Substitutions in a minibinder against a glutathione transferase from Didymodactylos carnosus

The starting design was an 89-residue helical minibinder that sat against a largely helical surface of a Didymodactylos carnosus glutathione transferase. Its structures and binding effects were computed from modelled interfaces, and none was measured.

Target sequence: MSSYRIIGVSPSTCTQRTLFTAYEREATVELVPLDLMGGAQKKPEHLAKQPFGKIPVLEQQDFVLYESRAIARFINDTATGGQSLVPSDPKQRAIFEQWASLEAGTYNPHIEGLVAQRVFVPMRGGQTDENKVKEHYDALKG

Starting design: SKGLEKLMKEFYLEMREVRRAIFPNKEKDSPEERARKRREFMRELAERGKKYIAKVLKEGEKEGIPEEEVIIFLPANFQALHSVQMPLM

A model of the two together, with the target as the first chain:
């Protein structure tokens, strides 16, 4: 049964990453809100699960896992619905991991910039800075 | 908020279908075709994202959620979505 508990908060990018992976795999996921304003992430019961006092944390029975990208792999590897996100063939898996590594280290900062310029700047009544857009696209050449 | 979470899930699934339409057989795409298709996906994300943003702002106002909380929620949606879907493209 593909059922997961995610301790986190819905505004968190990292929490959303784990939820979206579950959505992609058509898995059942429960978001268990953590009271960040009250400091729950720094209390002993949370630190026992995530020693850096961060979110999200995955729970499945006795299994506890942190780091949102690791959680996403676990959900992909253990979910039974939808299409698998990660290939089983070793060479295809290696290429997938290559792209996932590029996403985390190289693409993510420039996607933030592109989304800011193309979506949020106009939403706030501003003008997209086409030089910044060009810089981000140039950085994403591949 | 359950209303915002529902909109977020619906938006994710909409973009999943957009990705599947653009990349039905990604293994057969040349590097140049893949790059062009990734740009197409980003255009769709921006265009559909404007409608999504409007829905989220309206829902937040309806629920009485402070605008500053809604504003923080929105950038995370796009970053998280891309991080999940990019390795699939």
């Amino acid at each position: 049964m593909s059922s997961y508990r995610i301790i986190g908060v819905s505004p968190s990018t990292c929490t959303q990453r784990t939820l979206f992976t579950a959505y992609e795999r058509e898995a059942t996921v429960e978001l268990v809100p953590l009271d960040l304003m009250g400091g729950a992430q720094k209390k002993p019961e949370h630190l026992a699960k995530q020693p850096f006092g961060k979110i999200p944390v995955l729970e499945q029975q006795d299994f506890v896992l942190y780091e949102s990208r690791a959680i996403a792999r676990f959900i992909n590897d253990t979910a039974t619905g939808g299409q698998s996100l990660v290939p089983s063939d070793p060479k295809q898996r290696a290429i997938f991991e290559q792209w996932a590594s590029l996403e985390a280290g190289t693409y993510n900062p420039h996607i933030e910039g592109l989304v800011a310029q193309r979506v949020f700047v106009p939403m706030r009544g501003g003008q997209t800075d086409e030089n910044k857009v060009k810089e981000h696209y140039d950085a994403l050449k591949g | 908020s359950k209303g915002l979470e529902k909109l977020m899930k619906e938006f994710y699934l909409e973009m999943r279908e957009v990705r599947r339409a653009i990349f039905p057989n990604k293994e057969k795409d040349s590097p140049e075709e893949r790059a062009r298709k990734r740009r197409e996906f980003m255009r769709e994300l921006a265009e559909r994202g404007k409608k999504y943003i409007a829905k989220v702002l309206k829902e937040g106002e309806k629920e009485g959620i402070p605008e500053e909380e809604v504003i923080i929620f929105l950038p995370a949606n796009f970053q998280a979505l891309h991080s999940v879907q990019m390795p699939l493209m």

Helix 1 of the binder lay across target F20, Y23 and E24, with its R16 and R19 forming salt bridges to target E26 and E24, respectively. Helix 3 made the most extensive contact, passing target T13, Q16 and R17 and reaching F96, W99 and A100. Helix 2 contributed mainly through I53. Each substitution was made in the binder and compared with the working design, the best obtained up to that point.

Predicted affinity for the target decreased sharply following K9L. Leucine still lay against target Y23, as the helix 1 lysine had, but binder L13 lost that ring, and binder R16 lost its bonds to target E26 and the E24 backbone. This suggested a disturbance extending along the helix.

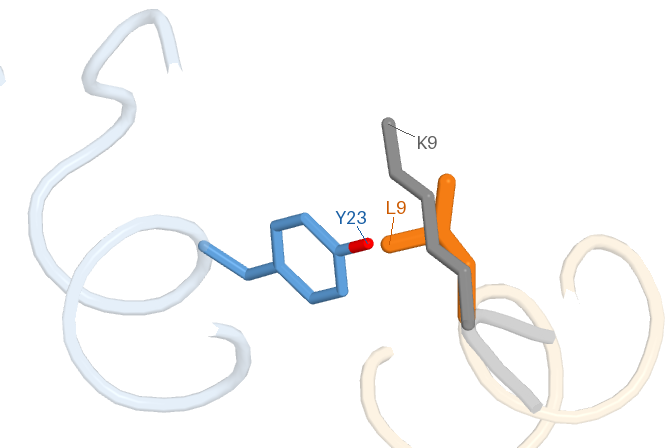
K9L is shown beside target Y23, with the old side chain in gray, the new one in orange and the target in blue. Dashes in these pictures mark polar contacts in a single prediction; the description keeps to bonds found in a majority of the models.

If Y12T were made, binding would probably be severely compromised. The helix 1 tyrosine had rested against target F20, Y23 and E24 and hydrogen-bonded to E24. The variant could not be placed reliably, so its contacts were uncertain, although threonine is probably too short to span that patch.

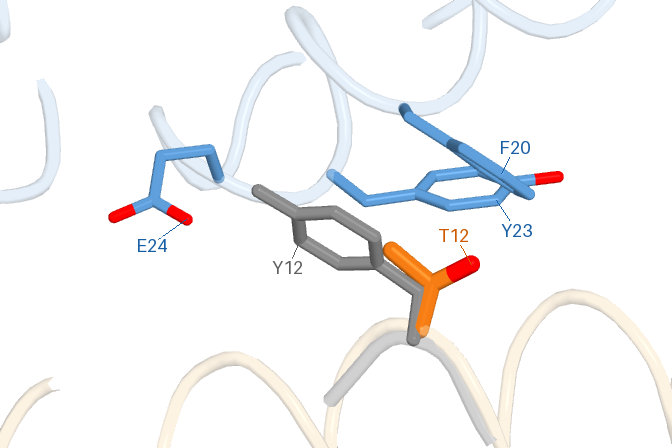
Y12T is shown with target F20, Y23 and E24, with the variant superposed on the earlier design's pose.

I53M in helix 2 had a neutral influence on modelled binding. Isoleucine had touched target V119, F120 and M123, whereas methionine kept only V119. Binder L74 also lost target F120, while binder P75 gained target V115. This hydrophobic patch appeared to tolerate rearrangement, and I53 was retained.

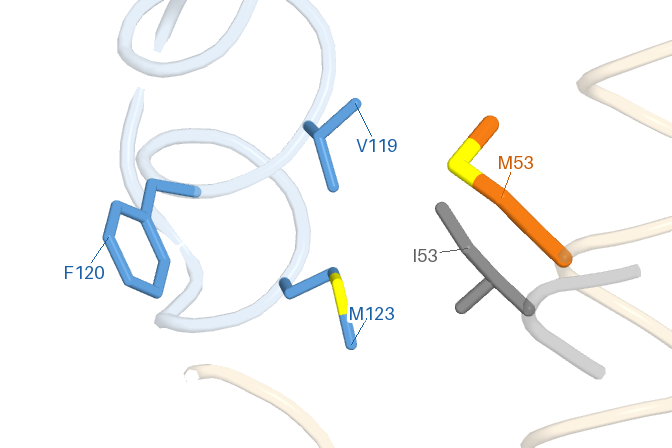
I53M is shown with target V119, F120 and M123.

By the model's reckoning, the N77T variant was a stronger binder than the working design. Threonine kept the backbone and side-chain hydrogen bonds from this helix 3 position to target Q16 and added contact with target F20, plausibly through its methyl group. Binder Q79 gained a hydrogen bond to target T13 and contact with I111, although some binder contacts with target V119 and F120 were lost. N77T was carried forward.

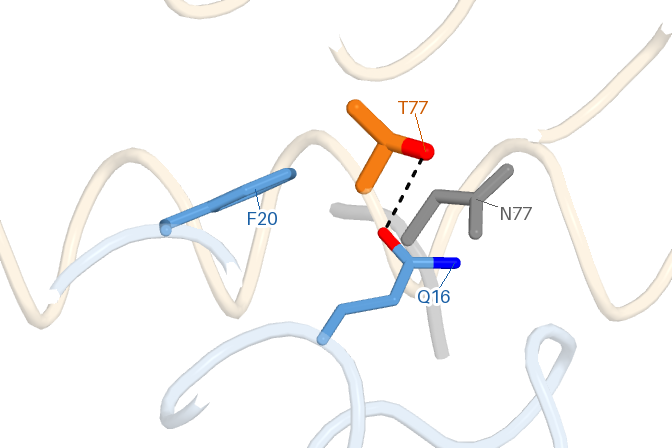
N77T is shown with target Q16 and F20.

Computed affinity was maintained following R16K in helix 1. Lysine preserved the salt bridge to target E26 and the contact and backbone hydrogen bond with E24, losing only the arginine's bond to the backbone of target Y23. Either long, positive side chain seemed to suit this acidic patch, and the arginine stayed.

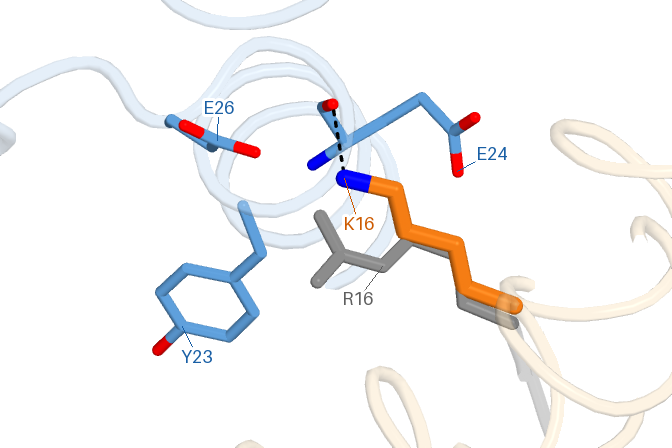
R16K is shown with target Y23, E24 and E26.

With P75V, binding would probably be improved. Valine touched target V115 and V119, just as proline did in the working design, and binder F73 gained a backbone hydrogen bond to target Q16. Proline lacks a backbone amide hydrogen, so its replacement may have let helix 3 settle more favorably while keeping a hydrophobic contact. P75V joined N77T in the working design.

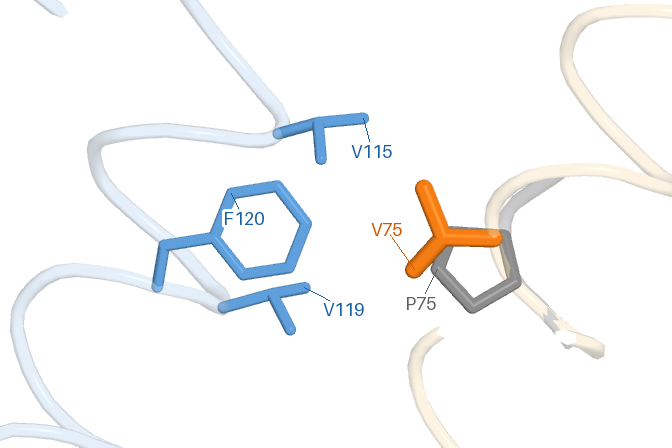
P75V is shown with target V115, V119 and F120.

A76S in helix 3 neither favored nor disfavored predicted binding. Serine kept the alanine's contact with target T13 and added hydrogen bonds to that residue and to the backbones of target P11 and T13. The cost of stripping water from these polar groups may have offset the new bonds. Alanine was kept.

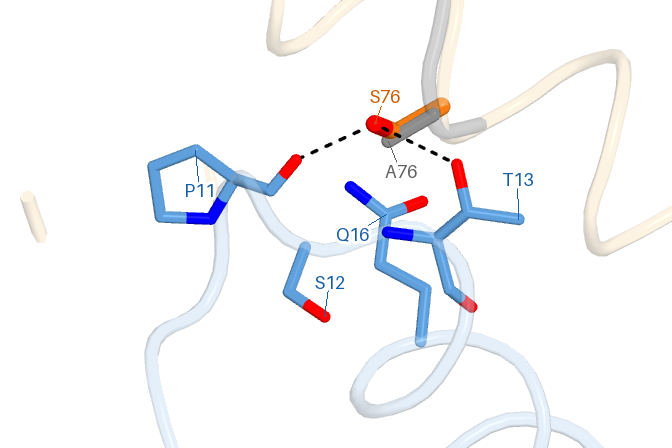
A76S is shown with target P11, S12, T13 and Q16.

The model rated the L81F variant a stronger binder than the working design. Leucine in helix 3 had lain against target F20, yet phenylalanine only grazed it, and binder R38 lost contact with target W99. The contacts did not explain the gain. The working design became N77T+P75V+L81F.

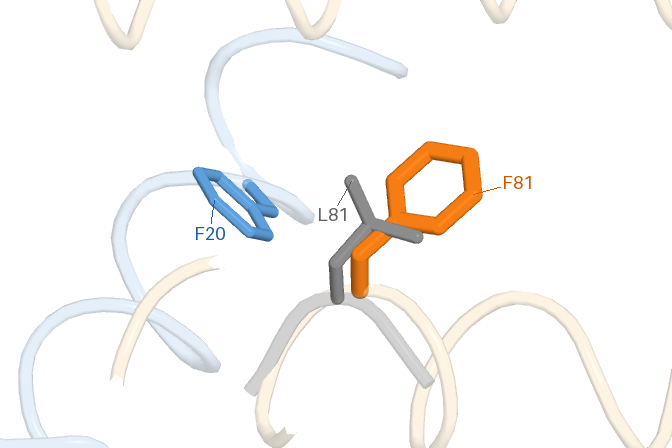
L81F is shown with target F20.

Expected affinity fell steeply following Y12H. Histidine retained the tyrosine's contacts with target F20, Y23 and E24, including a hydrogen bond to E24, and added a bond to the F20 backbone. Elsewhere, binder A76 gained target S12, and binder R20 lost its salt bridge to target E24. Taken with Y12T, this suggested that the site needed the large aromatic surface of tyrosine, which a smaller, more polar ring could not supply.

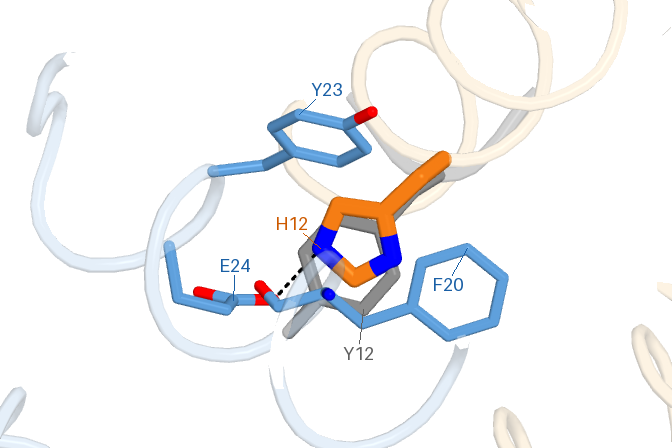
Y12H is shown with target F20, Y23 and E24.

If M86L were introduced, binding would probably be unaffected. Methionine, late in helix 3, had touched target W99, E103 and Y107. The shorter leucine no longer reached W99, but binder H82 gained contact with target Y107, which may have compensated. Methionine remained in place.

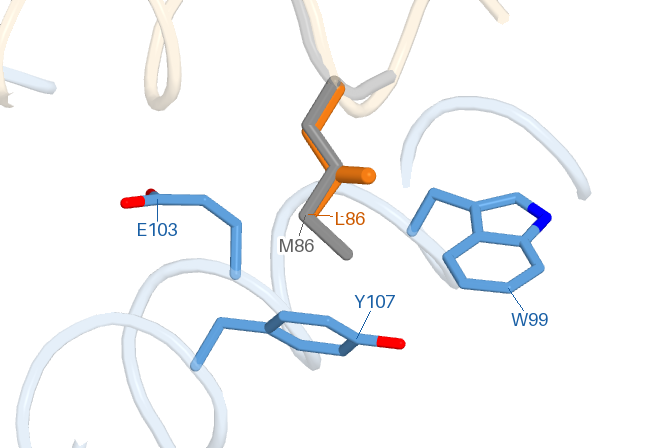
M86L is shown with target W99, E103 and Y107.

E27R, in the loop after helix 1, was neutral for modelled binding. Glutamate had hydrogen-bonded to target Q92, whereas arginine made only marginal contact with it. Tolerance of both the lost bond and the reversed charge implied that this contact contributed little. The substitution was not adopted.

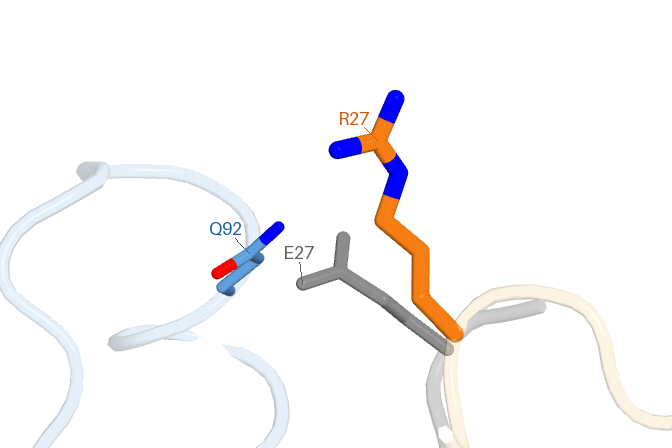
E27R is shown with target Q92.

In the model, the K58E variant bound as well as the working design. Neither lysine nor glutamate at this helix 2 position made lasting contact with the target, consistent with the indifference to charge. Binder M86 gained contact with target L102 without evident benefit, and K58 was retained.

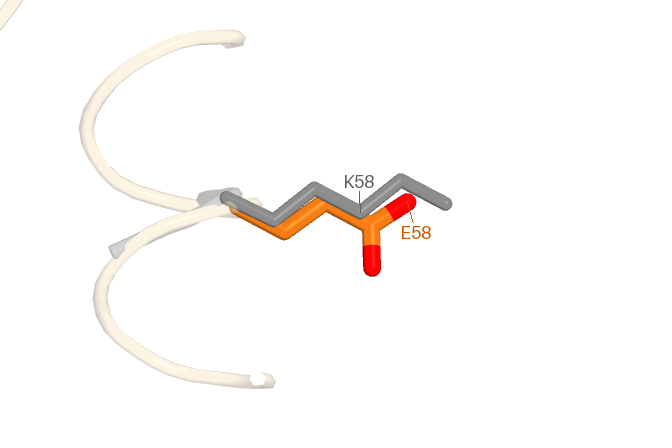
K58E is shown, with no target residue near enough to be drawn.

Predicted affinity held steady following K9P, which was not carried forward. Proline kept the contact with target Y23, and binder M8 and A76 gained target L19 and S12, respectively. Binder L13 lost Y23, as it had with K9L, but the bonds made by binder R16 survived. The earlier penalty therefore seemed more closely tied to those bonds than to removal of the lysine, although the two variants were made in different working designs.

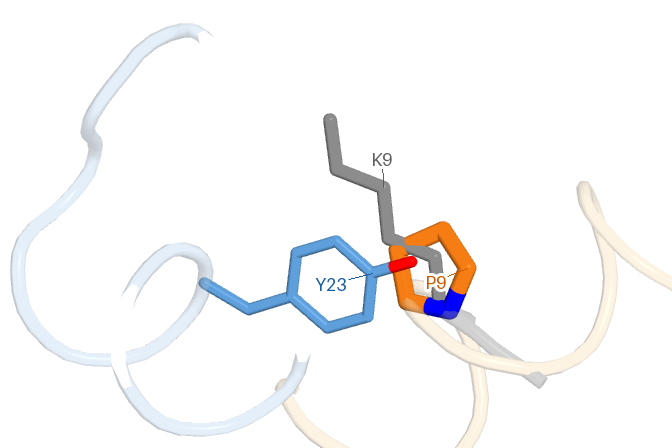
K9P is shown with target Y23.

Were F73S made, binding would probably be compromised. Phenylalanine in helix 3 had covered target loop residues S10 and P11. Serine kept P11 and the backbone hydrogen bond to target Q16, but both it and binder E5 were out of contact with S10. A small polar side chain presumably covered the loop less well than the ring.

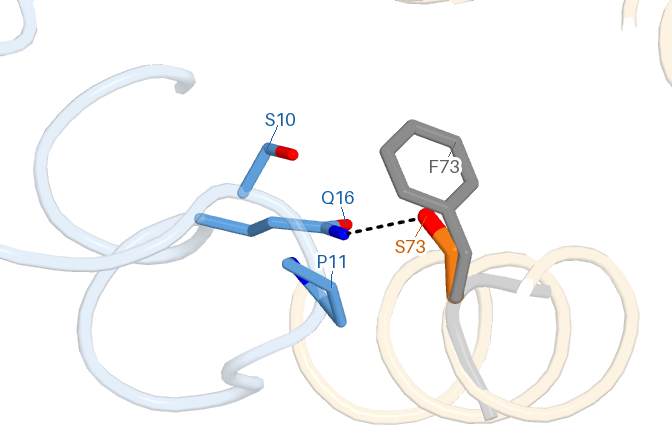
F73S is shown with target S10, P11 and Q16.

T77Y strongly disfavored computed binding. Tyrosine kept the contact with target F20 and the backbone hydrogen bond to target Q16, but lost the side-chain bond that both asparagine and threonine had made. Binder V84 gained F20, while binder M8 and L13 lost target Y23 and binder R16 lost its bond to the target E24 backbone. The bulky ring may have pushed helix 1 out of position.

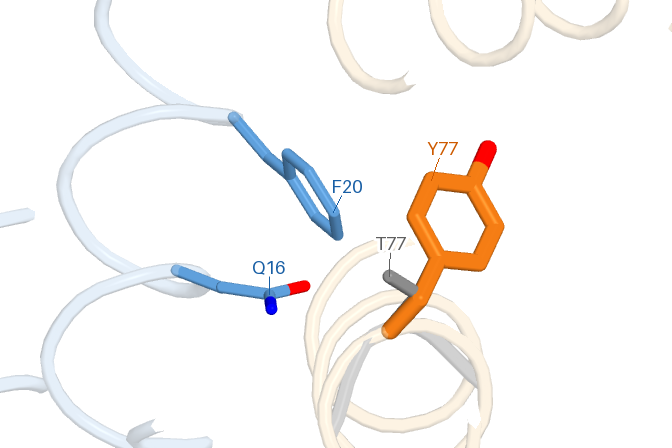
T77Y is shown with target Q16 and F20.

By the model's estimate, the A80K variant was a far weaker binder than the working design. Alanine in helix 3 had nestled among target T13, Q16, R17 and F20. Lysine kept these neighbors and hydrogen-bonded to target N108, but brought its positive charge close to R17. Binder M8 and L13 lost target Y23, binder E5 moved from target S10 to L31, and binder E68 gained a salt bridge to target R124. Crowding and charge repulsion probably shifted the binder.

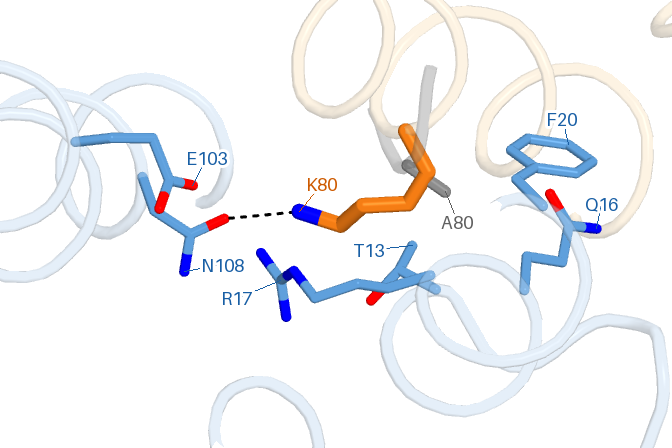
A80K is shown with target T13, Q16, R17, F20, E103 and N108.

Modelled affinity decreased following P87V. Proline, near the end of helix 3, had touched target F96, W99 and A100, and valine lost W99. Binder L13 also lost target Y23, and binder R16 lost its bonds to target E26 and the E24 backbone. New salt bridges from binder R20 and E68 to target E26 and R124, respectively, did not make up the difference. The compact proline ring appeared to fit this aromatic patch better.

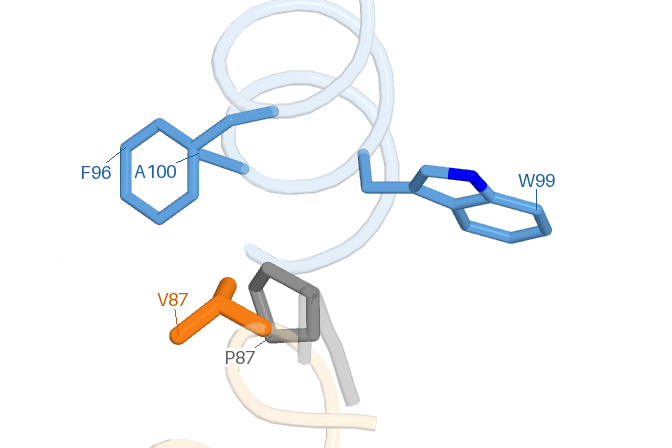
P87V is shown with target F96, W99 and A100.

With F81Y, binding would probably be unchanged. Tyrosine rested against target F20, which phenylalanine had only brushed. As with L81F, closeness to F20 did not track the outcome, and the two aromatic residues appeared interchangeable. Phenylalanine was retained.

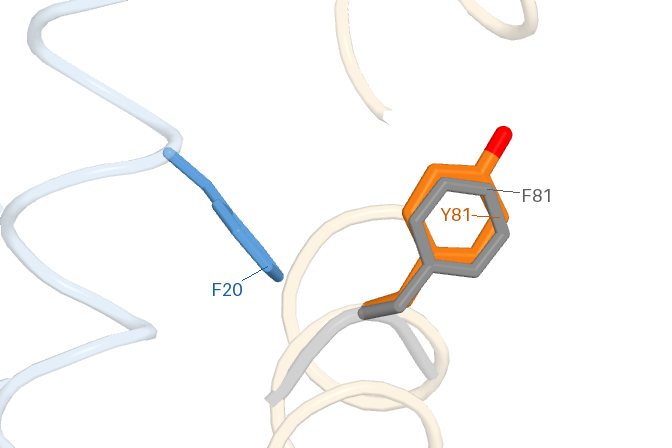
F81Y is shown with target F20.

The best design overall was N77T+P75V+L81F, with all three substitutions in helix 3. It was predicted to bind far better than the starting design, and its interface was modelled with confidence.

Final design: SKGLEKLMKEFYLEMREVRRAIFPNKEKDSPEERARKRREFMRELAERGKKYIAKVLKEGEKEGIPEEEVIIFLVATFQAFHSVQMPLM

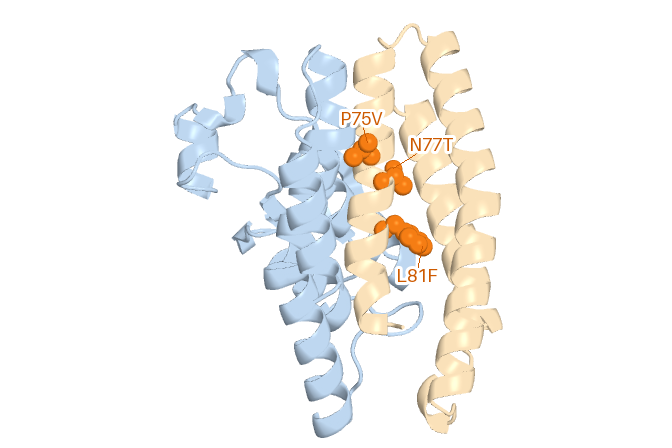
The whole final complex is shown with the target in pale blue, the binder in pale orange and the side chains that differ from the starting design as orange spheres.

The predictions favored a binder that gripped the target stretch from T13 to E26 with helices 1 and 3. On helix 1, they favored tyrosine at position 12 against target F20, Y23 and E24, and arginine or lysine at position 16 beside target E26. On helix 3, they favored a compact threonine at 77 that bonded to target Q16 while touching F20, and a small, uncharged alanine at 80 beside target R17. Around this core, the preferred binder residues were phenylalanine at 73 over target S10 and P11, valine at 75 against target V115 and V119, phenylalanine or tyrosine at 81, and proline at 87 against target F96, W99 and A100.

Binder positions 27, 53, 58, 76 and 86 tolerated the alternatives tested, and added hydrogen bonds or salt bridges did not by themselves ensure a predicted gain. The predictions weighed against smaller side chains at binder positions 12 and 73, a bulky ring at 77, a long positive side chain at 80, leucine at 9 and valine at 87. More generally, they disfavored changes that loosened the hold of helix 1 on target E24 and E26.